The starting design was a 121-residue nanobody directed at a GIY-YIG domain-containing protein from an Acidobacteriota bacterium.

Target sequence: MLNSTSETNETRLWTVYLIECQDGTYYCGVCLLERLELRIAEHNSGKGARYTSARYPVKLITSTKGLNKQQAYRLEYRVKKMRRDKKIACLKNYRT

Starting nanobody, numbered sequentially along the chain: QVQLVESGGRLVQTGGSLRLSCAASGDTISRYTMGWFRQAPGKEREFVAAIVRSNGRIYYADSVAGRFTISRDNAKNTVALQMNSLKPEDTAIYYCAAMGLTSPTTFEEYWGQGTQVTVSS

A model of the two together, with the target as the first chain:
Amino acid sequence: MLNSTSETNETRLWTVYLIECQDGTYYCGVCLLERLELRIAEHNSGKGARYTSARYPVKLITSTKGLNKQQAYRLEYRVKKMRRDKKIACLKNYRT
Amino acid sequence: QVQLVESGGRLVQTGGSLRLSCAASGDTISRYTMGWFRQAPGKEREFVAAIVRSNGRIYYADSVAGRFTISRDNAKNTVALQMNSLKPEDTAIYYCAAMGLTSPTTFEEYWGQGTQVTVSS
Repeated sequence: MLNSTSETNETRLWTVYLIECQDGTYYCGVCLLERLELRIAEHNSGKGARYTSARYPVKLITSTKGLNKQQAYRLEYRVKKMRRDKKIACLKNYRT
Repeated sequence: QVQLVESGGRLVQTGGSLRLSCAASGDTISRYTMGWFRQAPGKEREFVAAIVRSNGRIYYADSVAGRFTISRDNAKNTVALQMNSLKPEDTAIYYCAAMGLTSPTTFEEYWGQGTQVTVSS
């Protein structure tokens, strides 16, 4: 991407998503909004990420609306550090 | 609700070509990210190729890039996979998939029954 991630709302192409793994744990990821459907299917094939490769199938719990890149990566960082019971509410209620 | 039926799988020799087709009914494929996955005996199902719903962008697995081509025909409501330079490692059941988000919490996957591709050495 040629545009800086510090540029504003015109680059709202990203989503932060939360999936529940086979073992009941959560995985939080970030991807382009256009790719979310394929991304979930990749997780379900065992080829999505190192964490989910041994923990599929997965189930989508929630995802955000389009965010700019900086917002999305900051949110993912916060969610990864949260306790399990706070992750869903954080993402469902996130607004920009 | 979309129903998917794959066809075209058969036995071919190494180096050969084969075209798979996926016919969709019950809904239009333009509402879904459409893809092909495959599963070899004793292995996990793996991604092969996809066309993204929103912008038509195409993704391929590294193992098939340059050899396989995915295409769609919205008028016929079909998706195809042209497979060239086939290898024994491509032997698998090939599945067509329709993938869609109807909400931030609802992901739908629809799968066909699969079509067997066997590549002999």

All structures and binding outcomes here were computed, not measured. The nanobody lay across a target helix, with its T33 and R53 engaging the target's E37, and its N55 and R57 engaging E34. Binder framework residues F37 and F47 covered the target's A41 and L38. In CDR3, L101 and F107 rested on the helix, while P104 and T105 reached the target strand running from L60 to S63.

The first mutant combined V to A at position 52 with G to R at position 100, and the target was predicted to find it a tighter partner. Binder A52 still touched the target's E34, and R100, like the glycine, only grazed E37. Binder N55 and E44 gained contact with the target's E34 and G46, respectively. Neither substitution could be credited alone, and both passed into the new parent.

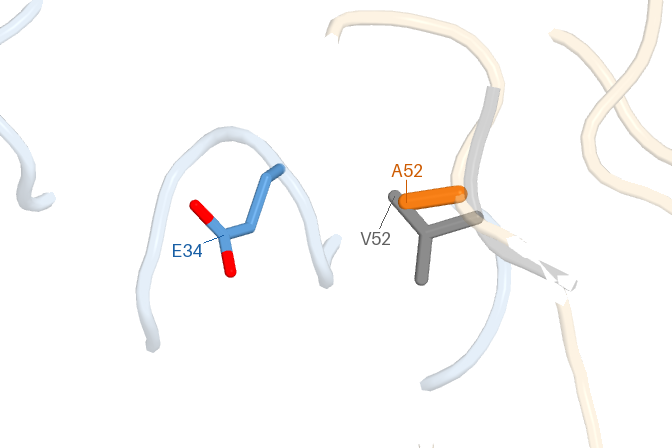
V to A at position 52 beside target E34, with the old side chain gray, the new one orange and target residues blue. Each close-up shows one of several predicted models, with close polar atoms joined by dashes; only those that persist from model to model count as bonds in the text.

Engineered into the parent, T to R at position 33, Y to H at 59, P to V at 104 and F to L at 107 greatly loosened predicted binding. The complex could not be modelled reliably. Disturbing binder T33's hydrogen bond to target E37, or F107's fit against I40, A41 and L60, may have contributed.

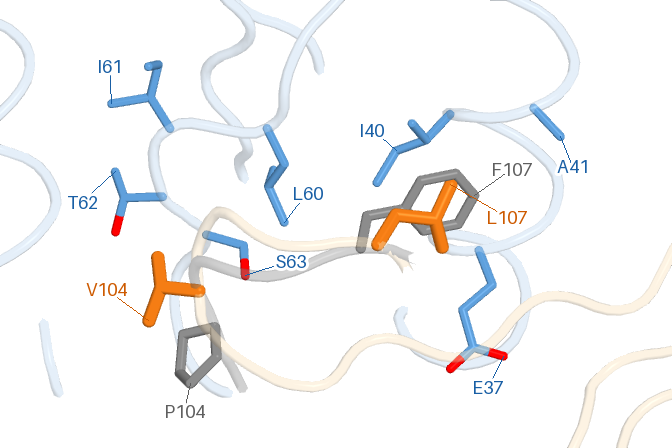
F to L at 107 and P to V at 104, laid onto the parent's pose near target I40, L60 and S63.

With T to I at position 33, L to V at 101, T to A at 105 and F to K at 107, the modelled grip was far looser than before. No dependable placement emerged. Isoleucine lacked the hydroxyl that threonine offered target E37, and lysine brought charge to a largely nonpolar patch, both plausible costs.

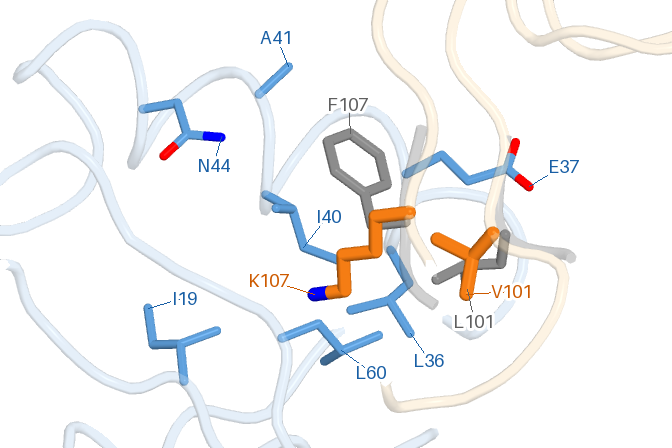
F to K at 107 and L to V at 101, laid onto the parent's pose near target L36, I40 and L60.

For A to V at position 52, Y to F at 59, R to P at 100 and E to L at 109, the prediction was strongly affinity-reducing. The binder's position became uncertain. The substitutions removed groups that had hydrogen-bonded from binder Y59 to target E34 and from binder E109 to target N44, and proline may have constrained CDR3.

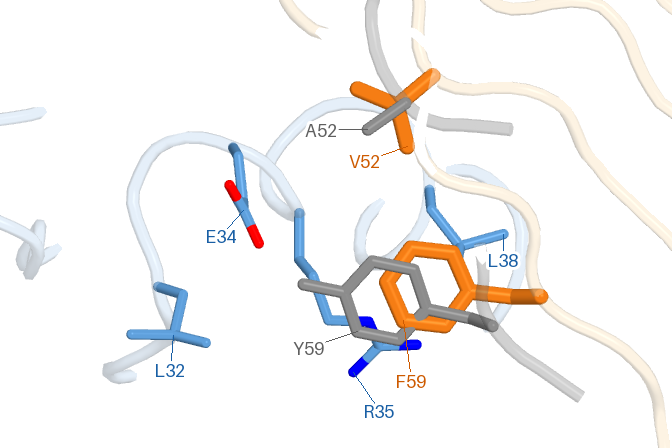
Y to F at 59 and A to V at 52 near target E34, R35 and L38.

Once A to M at position 50, L to F at 101, P to Y at 104 and T to L at 105 were made, the binder was expected to grip far more loosely than the parent. Binder F101 reached target L60 but lost the backbone hydrogen bond to E37. Binder Y104 made no lasting contact, giving up the bonds to target S63, and L105 shifted from I61 and T62 to L60. Together, the bulkier residues seemed to dislodge CDR3.

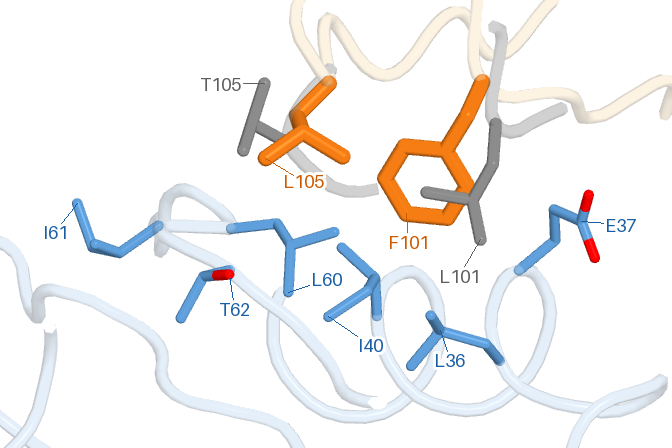
L to F at 101 and T to L at 105 near target E37, L60 and T62.

On its own, L to V at position 101 reduced predicted affinity. Valine kept the leucine's contacts with target L36 and E37, including the backbone hydrogen bond, and added L60. The contacts did not explain the decline, and the parent was retained.

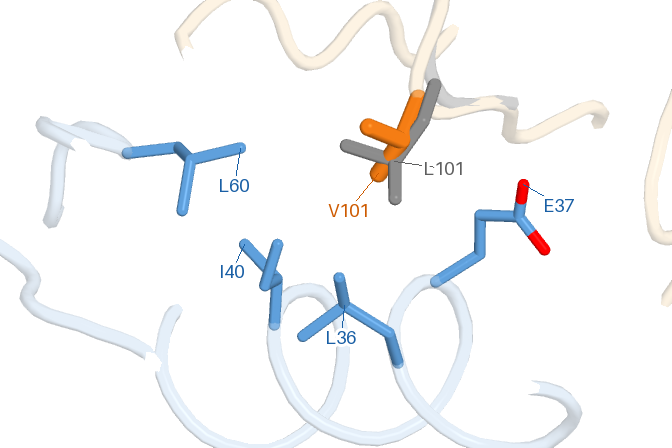
L to V at 101 among target L36, E37, I40 and L60.

Given A to S at position 52, N to Y at 55, R to I at 57 and R to E at 100, the target was predicted to find the binder a much looser partner. No trustworthy complex formed. A likely cost was replacing binder N55 and R57, which had held target E34 by a hydrogen bond and a salt bridge.

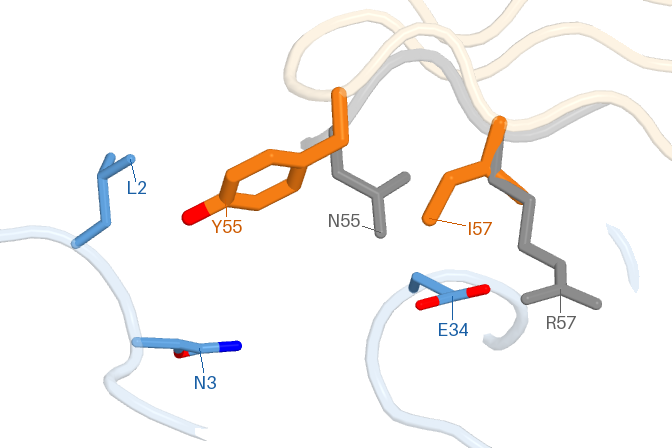
N to Y at 55 and R to I at 57, laid onto the parent's pose near target E34.

Introducing R to K at position 53, M to V at 99, P to R at 104 and F to G at 107 sharply loosened modelled binding. The docking was left unresolved. Lysine preserved the charge facing target E37, but glycine removed the whole ring that had covered I40, A41 and L60, perhaps leaving a cavity.

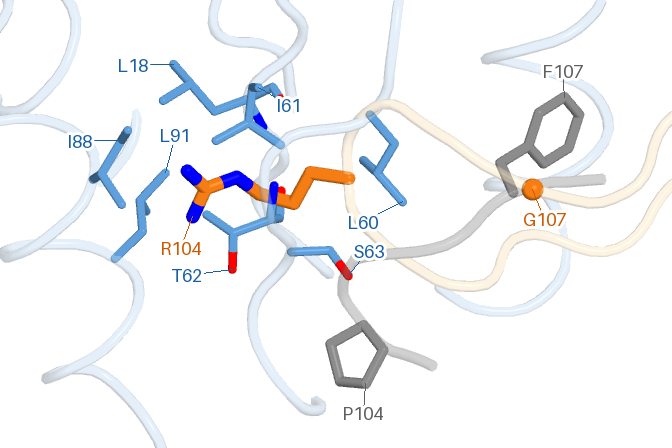
P to R at 104 and F to G at 107, laid onto the parent's pose near target L60 and S63.

With Y to E at position 59, the predicted grip was tighter than before. The tyrosine had hydrogen-bonded to target E34 and leaned on R35 and L38. Glutamate gave up E34 and L38 but formed a salt bridge with R35. That pairing apparently outweighed the losses, even with binder R57 now near the like-charged target R12. This mutant became the parent.

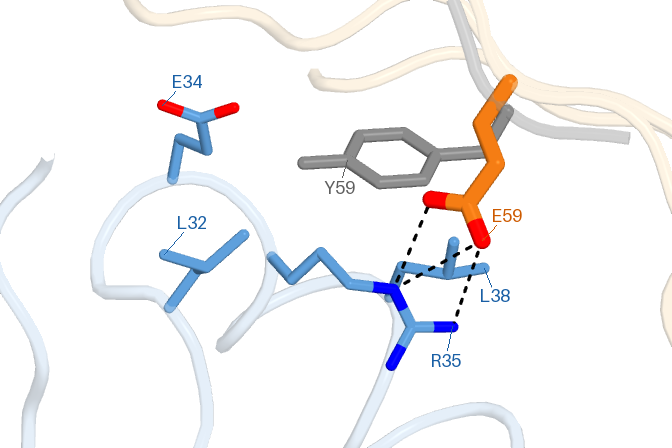
Y to E at 59 near target E34, R35 and L38.

The computed verdict on A to P at position 50 was strongly affinity-reducing. The alanine had touched target L38, whereas the mutant had no credible placement. Proline lacks a backbone NH and may have strained the nanobody's strand in this parent.

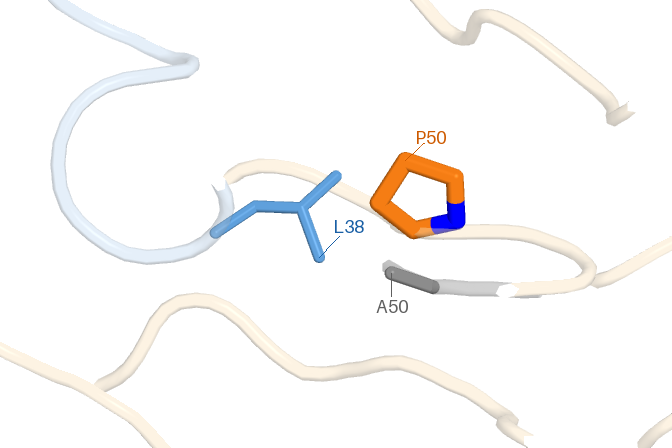
A to P at 50 beside target L38.

After E to R at position 59, R to E at 100, L to Y at 101 and F to M at 107, the binder was expected to hold on much more loosely. Its orientation could not be established. Arginine at 59 would face target R35 with a like charge instead of a salt bridge, although the other substitutions could have shared the blame.

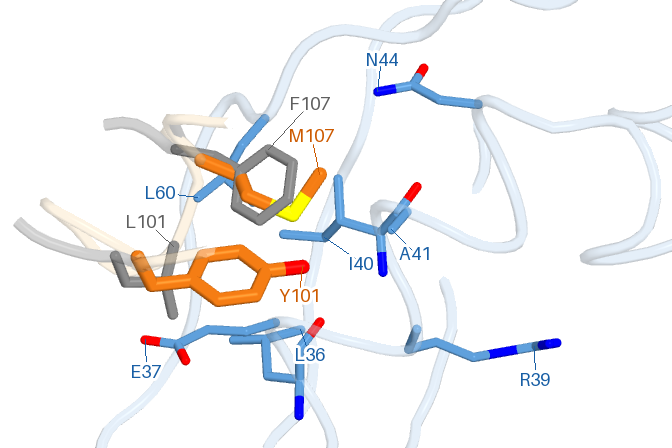
L to Y at 101 and F to M at 107, laid onto the parent's pose near target E37, I40 and L60.

Together, A to V at position 50, A to I at 52, L to V at 101 and P to L at 104 enhanced predicted affinity. Binder V50 only brushed target L38, but I52 restored contact with E34, which had faded in the parent, and V101 added L60. Binder L104 kept the backbone hydrogen bonding to target S63 while reaching T64 and R95. All four were carried forward. Since V101 had been unfavorable alone in an earlier parent, it was either helped by its new context or offset by the others.

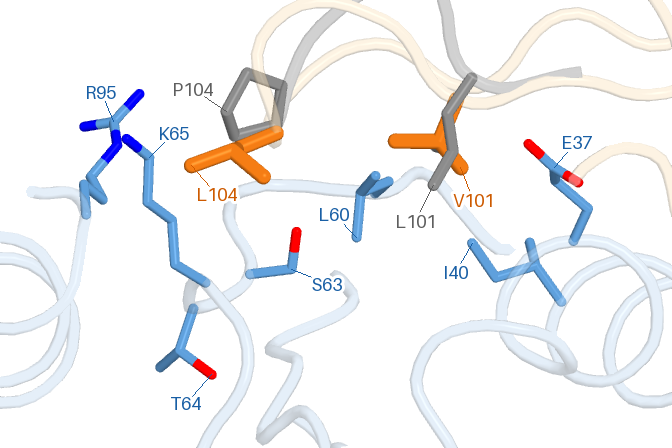
L to V at 101 and P to L at 104 near target L60, S63, T64 and R95.

With V to W at position 50, V to N at 101, L to M at 104 and T to M at 105, the target was predicted to find a far looser partner. No convincing pose was found. Tryptophan may have crowded the space by target L38, and asparagine was probably a poor match for L36 and L60.

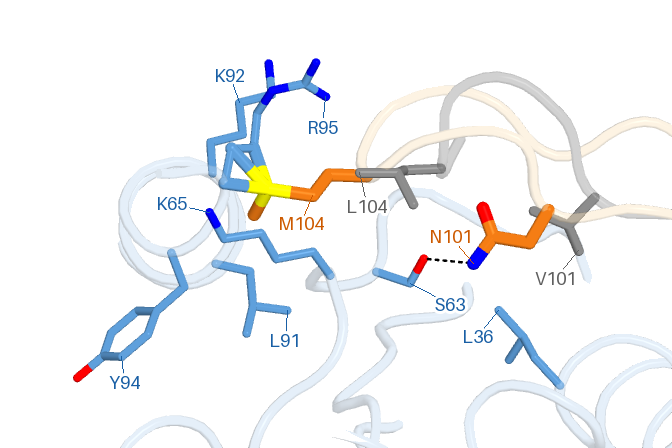
L to M at 104 and V to N at 101 near target L36, S63 and R95.

Built into the parent, V to P at position 50 and E to Y at 59 loosened computed binding. Binder P50 met target L38, so proline here did not always prevent docking. Binder Y59 hydrogen-bonded to target R12 and E34 but gave up the salt bridge with R35, and binder F107 lost target L60. The result was consistent with a preference for glutamate at 59, though proline confounded the comparison.

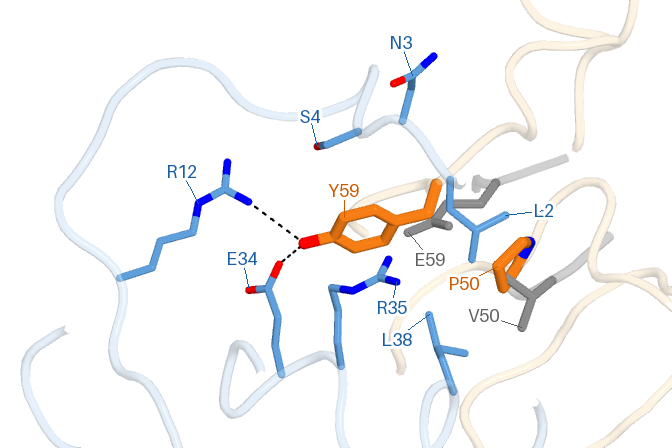
E to Y at 59 and V to P at 50 near target R12, E34, R35 and L38.

With I to E at position 52, the modelled grip was far looser than before. Isoleucine had rested against target E34, but the mutant could not be placed with confidence. Repulsion between the two glutamates was the likely cause.

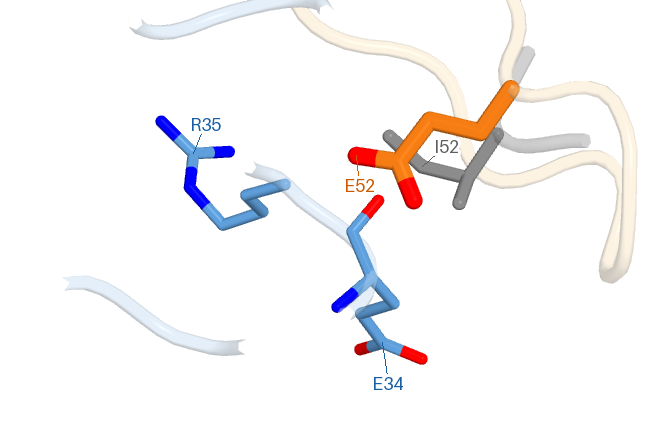
I to E at 52 near target E34 and R35.

The T to Y substitution at position 105 was roughly neutral for predicted affinity. Tyrosine kept the threonine's contact with target T62, reached S63 and hydrogen-bonded to R95, while binder F107 lost target L60. Gain and loss may have cancelled, and the parent was kept.

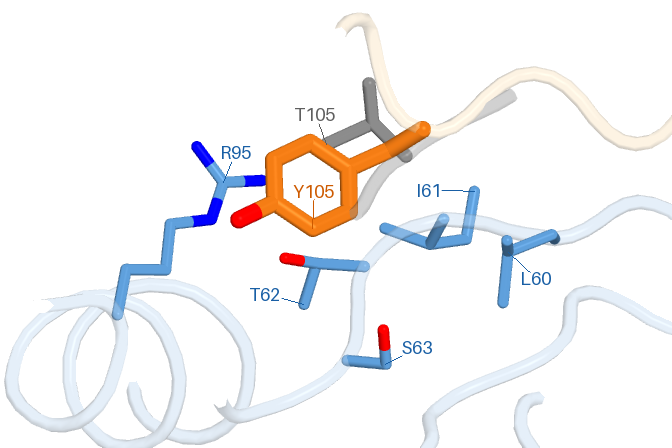
T to Y at 105 near target T62, S63 and R95.

The best design differed from the start by V50, I52, E59, R100, V101 and L104. It was predicted to bind far better than the starting nanobody, with a confidently modelled interface.

Final sequence: QVQLVESGGRLVQTGGSLRLSCAASGDTISRYTMGWFRQAPGKEREFVAVIIRSNGRIEYADSVAGRFTISRDNAKNTVALQMNSLKPEDTAIYYCAAMRVTSLTTFEEYWGQGTQVTVSS

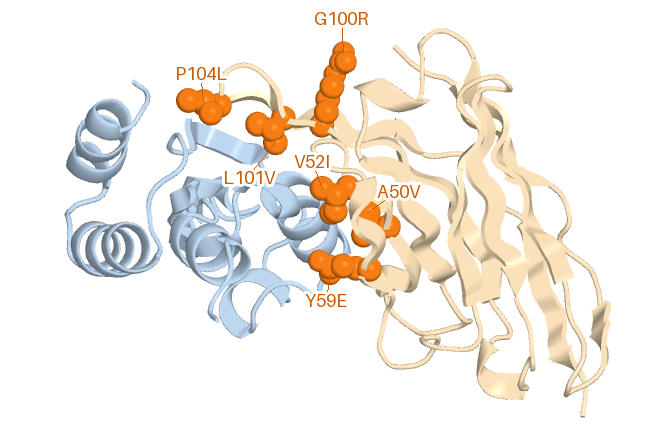
The final complex, with the target pale blue, the binder pale orange and side chains differing from the start as orange spheres.

Overall, the predictions favored matching the charges along the target helix. Binder T33 and R53 served target E37, N55 and R57 served E34, and an acidic residue at 59 paired with R35, the only gain isolated by a single substitution. Binder position 52 suited a nonpolar side chain, and 50 a small nonpolar one.

In CDR3, the predictions favored an aliphatic residue at 101 beside target L36 and L60, and a residue at 104 that preserved backbone bonding to S63, with leucine also reaching T64 and R95. Binder F107 over target I40, A41 and L60 was worth keeping, although it was only ever replaced in combination, while 105 accepted threonine or tyrosine. The models argued against an acid at 52, proline at 50 and, less directly, a positive charge at 59 or several bulky substitutions at once in CDR3.